# Mutations in a minibinder against a bacterial Lon N-terminal domain-containing protein

The binder covered a largely hydrophobic strand surface on its target, a bacterial Lon N-terminal domain-containing protein, and extended over neighbouring helices and loops that mixed nonpolar and charged side chains. It was a helical minibinder of 93 residues. All structures and outcomes described here were computed, and none was measured.

Target sequence: MSSKRPFLSGEHSVIPLFRLGGNVFPGELLPLHIYEERYQKLLRFCLAEVPLFEEDETRDSHHFGVLLTGKNSAQWGCTVEIQAVLQRYEDGRLDILTKGIRLFELMQELPDQDFPRAHVRWGEDGGQPPKRLREVAREEFEKFLTNINVEMAVPDEAHVRAFRIGALIRLDVFERQELLNAATEKARLIKLIDFMRFRNELVLRAGPEAVKNLYSA

Starting binder sequence: SAREFARRFIVYLIKEMGLFASSDHGGISELDLLSIDPERFRRAMREFVRENAPEDFKDPRDLIRALAELFFDDEEDREELAEGLERRADRAR

Predicted starting complex, target first:
């Protein structure tokens, strides 16, 4: 049916592709300033089939893939849902707010006609990681928060999520891409533990100013 | 609507309070909001509401709850974030 959401179904889909000098995790908000003509066309396509400001928020035709630019091997990215068009400029530029939704693996970029598109394979939810792995991740995150003097509730191990913790610990774009590429929650937690241990060791040797705080009380 | 207003407020916070500068990775988490200095958050919310409130805006707590909905579908997570933001907004009513 023409009203279906084809790019969100099945194991593979064709989606609009937005290349960026950064990346986004599921659950993060990503504000974008859209200035390139091809991406203005991408946004017009995404917005033309569904009114953006409807109260029915179950529509998902407002999705496109975000992928870190400059990579030359198969890469994982994250789709975003357009949450709002916040400003339209006289020359066609846009400010929009988006939210990360679903992981995908780039299979093949397709020839541009109006805007970039790609054939992607959807990420799968892996099984729940082992409890011990979640406990270690929680312990390292708790150490990190203590080391940078941030008073924040630490989730119990049942609620540990790699992308949530990863969003908090000031990963650089390449570390973030390693989490996206990890494919399973188990693999992501293993990498995240290594990232946190590095930061916790750095703080022990050089003090908390060696790691710029994400949260200052 | 309150949801559209909340979306505009989050972008206002990002642009005006330097949240972009505090994040080199391009994404914003709920904990970025909770890390804003409470006095700056209260001032920003008051100024934004004064200059931009829609006609049907009634209660700053509606704005805060709409912000929490931007991040979470789960009601417990929404309530937790909303309570954290309400404390920062000094909702002494």

In the starting model, binder helix 1 lay against target P31, Q83, L86 and L97. The following loop paired with the target backbone, helix 2 met target R164 and L168, and helix 4 reached target L29 and K99. Each mutant was made from, and compared with, the best design up to that point, called the parent sequence. Mutations always refer to binder positions.

Mutant 1. H25F/I28F, both in the loop after helix 1, was predicted to diminish binding. Binder residue 25 exchanged a backbone hydrogen bond with target N23 for one with target R176. Residue 28 stayed paired with the backbone of target L29 but no longer rested on target P31. Either aromatic ring may have fitted the loop poorly, but their effects were not separated.

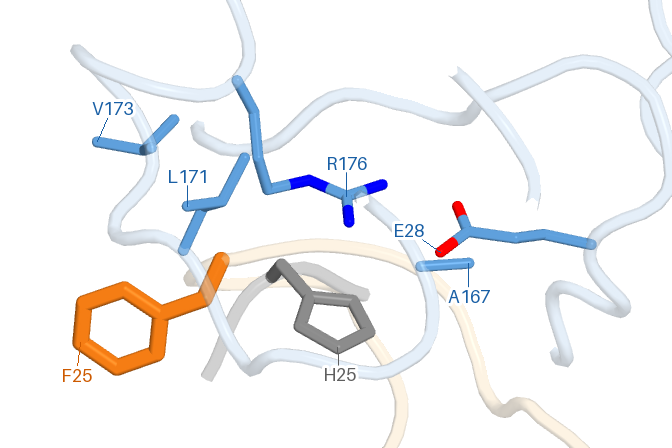
H25F with target E28, A167, L171, V173 and R176, showing the old side chain in gray, the new one in orange and target residues in blue. These views use one predicted model apiece and draw its polar contacts as dashes; a bond that most other predictions lack is treated as absent in the text.

Mutant 2. G84D, in helix 5, left predicted binding about the same and was not kept. The glycine had no stable contact with the target, and the aspartate only grazed target A153, apparently too lightly to matter.

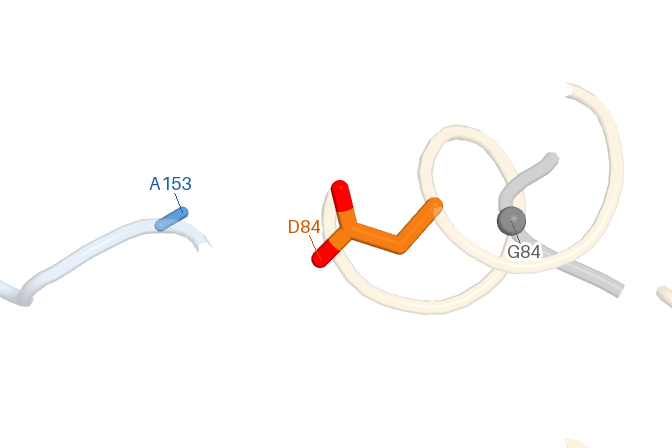
G84D beside target A153.

Mutant 3. L70Y, in helix 4, made little difference to predicted binding. The tyrosine retained the backbone hydrogen bond to target K99, while adding packing against target L29 and a hydrogen bond to target Q83. The binder also shifted: its R7 lost contacts with the target Q83 backbone and L97, its I14 moved from target P31 to L97, and its K15 and E76 found new hydrogen bonds. Gains and losses may have cancelled, and the parent sequence stood.

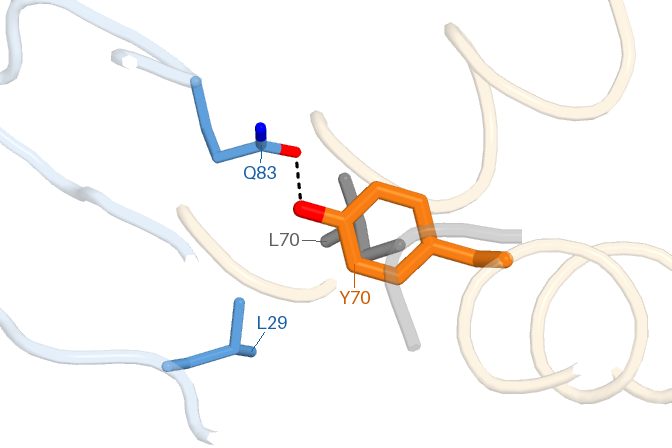
L70Y with target L29 and Q83.

Mutant 4. Predicted binding fell with S22Q/S35Y. In the loop, binder S22 had brushed target R170 and L214, whereas the glutamine held no lasting contact. In helix 2, residue 35 moved from target Y215 to V150, and elsewhere binder F71 lost its backbone hydrogen bond to target K99. Tyrosine may have been too bulky for the serine's site, although neither mutation was tried alone.

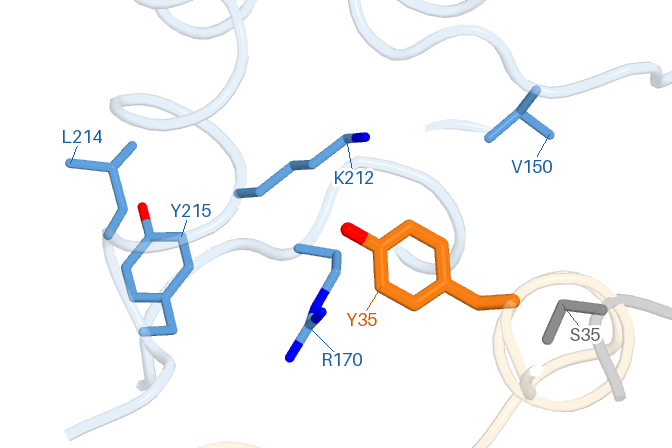
S35Y among target V150, R170, K212, L214 and Y215.

Mutant 5. R3K, in helix 1, was predicted to be neutral and was not carried forward. The positive charge was conserved, and neither side chain engaged the target consistently. Binder R7 lost its hydrogen bond to the backbone of target Q83, which suggested that this bond was dispensable.

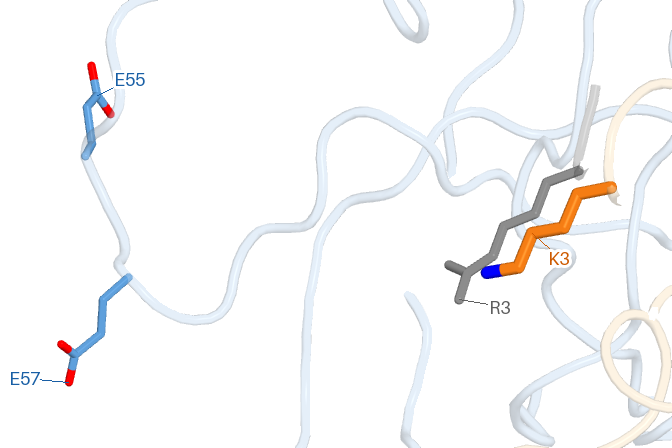
R3K with target E55 and E57.

Mutant 6. With L31V, in helix 2, modelled binding was essentially unchanged. The leucine had lain against target M152, L168 and Y215, while the shorter valine reached only L168 as the binder shifted. The leucine's wider reach thus appeared to offer little net benefit. The parent sequence was retained.

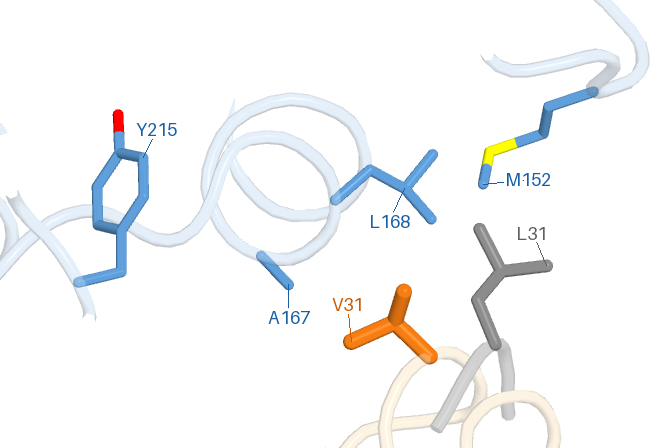
L31V among target M152, A167, L168 and Y215.

Mutant 7. L70A was predicted to diminish binding. Both residues made the same backbone hydrogen bond from helix 4 to target K99, so the contacts did not explain the result. A large side chain here may have supported the binder's own packing or filled space at the interface.

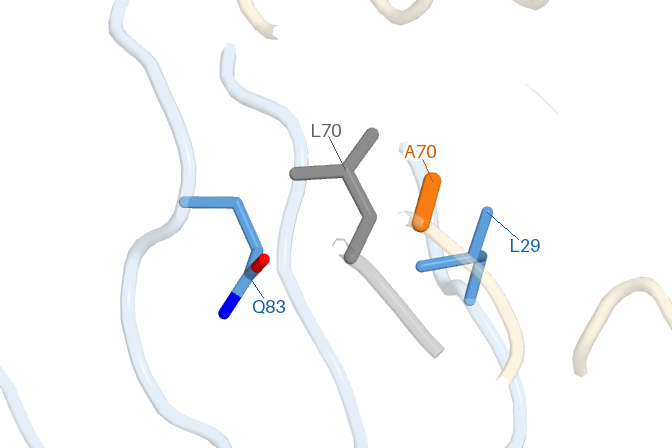
L70A with target L29 and Q83.

Mutant 8. The loop mutation I28V had no appreciable effect on predicted binding and was set aside. Valine preserved the backbone pairing with target L29 but gave up the contact with target P31. Losing that contact was therefore unlikely to be the whole explanation for mutant 1.

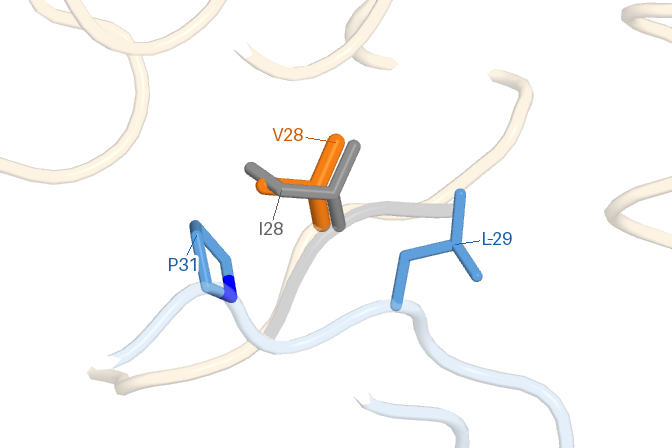
I28V beside target L29 and P31.

Mutant 9. I10K/E30K lowered predicted binding. In helix 2, binder E30 had formed a salt bridge with target R164. Its replacement lay against target M152 and L168 but brought a positive charge close to that arginine. In helix 1, binder K10 still touched target L97, though the binder moved and its R7 came away from target Q83 and L97. Charge repulsion and a lysine on a nonpolar surface were both plausible causes.

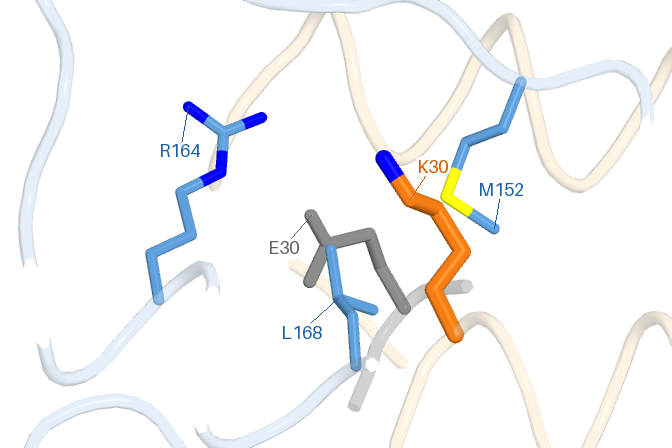
E30K with target M152, R164 and L168.

Mutant 10. For F71M, in helix 4, the prediction was diminished binding. Methionine kept both the packing against target L29 and the backbone hydrogen bond to target K99, while a shift brought binder D77 against target R164. No lost contact accounted for the decline, but the rigid ring may have seated the helix better than a flexible chain did.

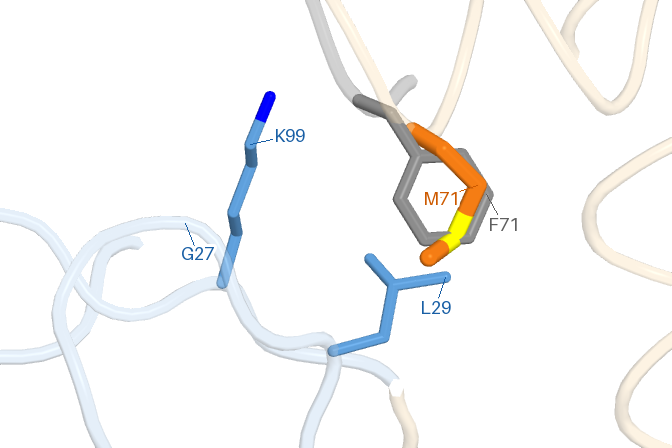
F71M with target G27, L29 and K99.

Mutant 11. R3E/S29P was predicted to diminish binding sharply. The mutant could not be placed reliably on the target, so its contacts were unknown. In the parent sequence, R3 had no stable partner, and S29, just before helix 2, lightly touched target A167 and L168. Proline may have distorted the backbone next to binder I28, which paired with the target strand, but the charge reversal in helix 1 could also have contributed.

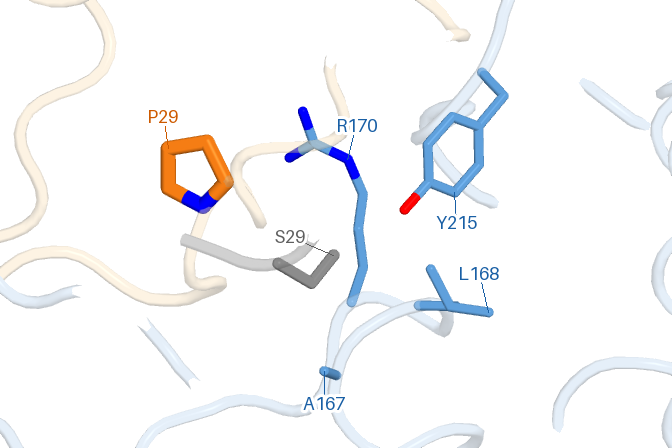
S29P laid onto the pose of the parent sequence, with target A167, L168, R170 and Y215.

Mutant 12. I10N weakened predicted binding. The isoleucine had packed helix 1 against target L97, whereas the polar asparagine made no persistent contact. As in mutant 9, the binder moved, its R7 left target Q83 and L97, and its K15 and F20 gained other partners. This shared rearrangement suggested that a hydrophobic residue at position 10 helped hold the helix on the target strands.

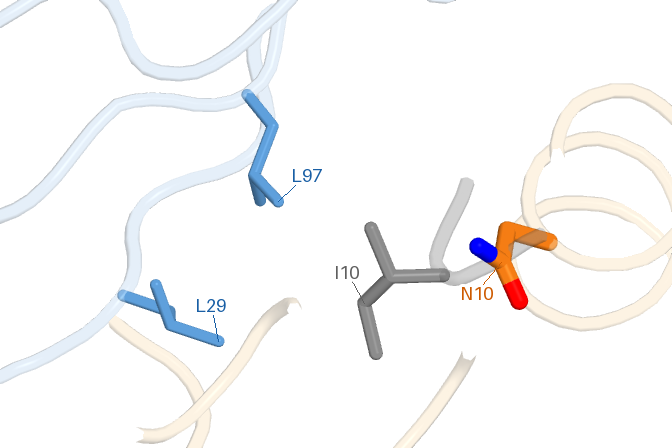
I10N beside target L29 and L97.

Mutant 13. Predicted binding held steady with L31Q, which was not adopted. Like valine, glutamine stayed against target L168 and lost target M152 and Y215. This helix 2 position seemed to tolerate a polar side chain as well as a smaller one.

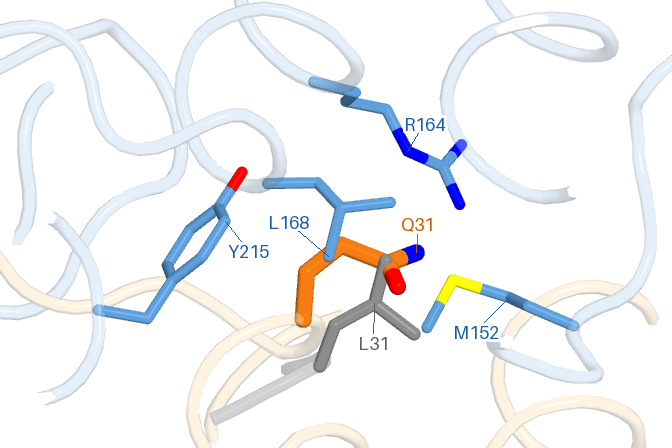
L31Q among target M152, R164, L168 and Y215.

Mutant 14. L31A/L70Y was predicted to boost binding greatly and became the parent sequence. Binder A31 kept target L168 and Y215 as neighbours and traded M152 for R170. Binder Y70 again lay against target L29 and hydrogen-bonded to Q83 and, through its backbone, K99. The binder repositioned, so that its G27 paired with the backbone of target N23 and its S29 met target E28. The gain came despite lost contacts at binder R7 and F71, and despite binder R3 approaching the like charge of target K99. Since L70Y alone had been neutral, the small alanine may have let the binder settle where the tyrosine became useful. L31A was never tried alone, however, so it might also have sufficed.

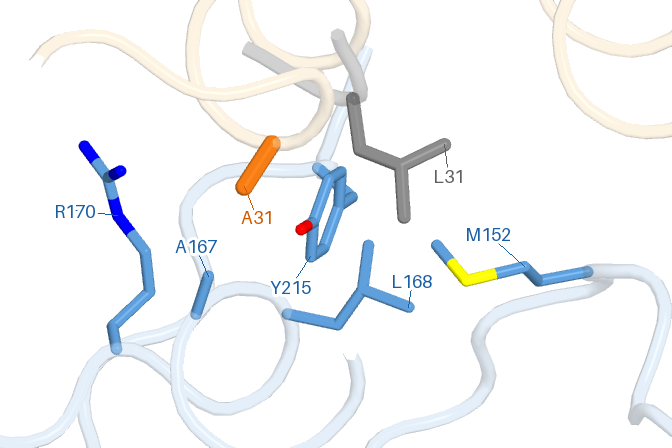
L31A among target M152, A167, L168, R170 and Y215.

Mutant 15. S35N, in helix 2, diminished predicted binding and was dropped. In the new parent sequence, the serine hydrogen-bonded to the backbone of target L214. Asparagine instead leaned on target Y215, while binder L34 lost its contact with that tyrosine and binder D77 lost its packing against target R164. Together with mutant 4, this suggested that the site favored a small hydroxyl side chain.

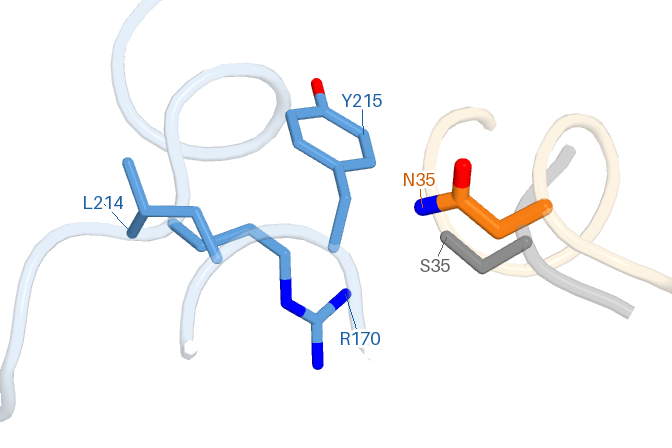
S35N with target R170, L214 and Y215.

Mutant 16. G84D, now added to L31A/L70Y, was predicted to boost binding and was kept. Where glycine had made no stable contact, aspartate packed against target M152 and A153 and hydrogen-bonded to the A153 backbone. Along helix 5, binder E80 gained contact with target P155, and binder R87 formed a salt bridge with target E151. The same mutation had been neutral in mutant 2, so the intervening repositioning had probably brought this helix within reach of the target loop.

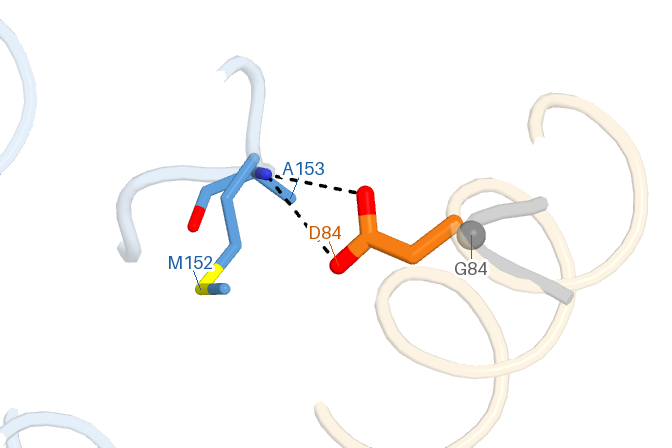
G84D beside target M152 and A153.

The best design overall was L31A/L70Y/G84D. It was predicted to bind far better than the starting design, and its interface was modelled with confidence.

Final binder sequence: SAREFARRFIVYLIKEMGLFASSDHGGISEADLLSIDPERFRRAMREFVRENAPEDFKDPRDLIRALAEYFFDDEEDREELAEDLERRADRAR

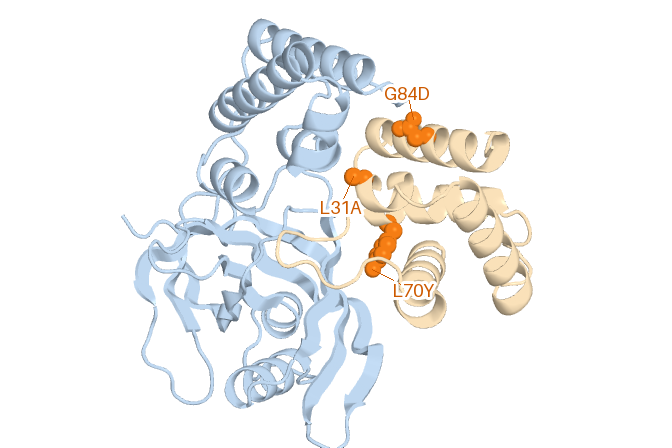
The whole final complex, with the target in pale blue, the binder in pale orange and the side chains of L31A, L70Y and G84D as orange spheres.

On the target strands, the predictions favored hydrophobic cover edged with hydrogen bonds. In the final model, binder I10, I28, Y70 and F71 gathered around target L29, binder V11 covered target L86, and binder Y70 bonded to target Q83. Position 10 was best left nonpolar, position 70 large and position 71 aromatic. Binder G27 and I28 paired with the target backbone, and valine was tolerated at position 28.

On the target helices and loops, the predictions favored small side chains at binder positions 31 and 35, with acidic ones around target R164. Alanine at 31, combined with tyrosine at 70, gave the largest predicted gain, and binder S35 ended up hydrogen-bonded to target R170. Binder E30, D77 and E80 formed salt bridges with target R164, while binder D84 and R87 engaged the target loop from E151 to A153.

The predictions disfavored asparagine at binder position 10 or 35, alanine at 70 and methionine at 71. Lysine at 30, proline at 29, tyrosine at 35 and phenylalanine at 25 or 28 were also suspect, although each appeared only in a double mutant. Mutations that added contacts without a predicted gain, as L70Y and G84D first did, were worth revisiting alongside changes elsewhere in the interface.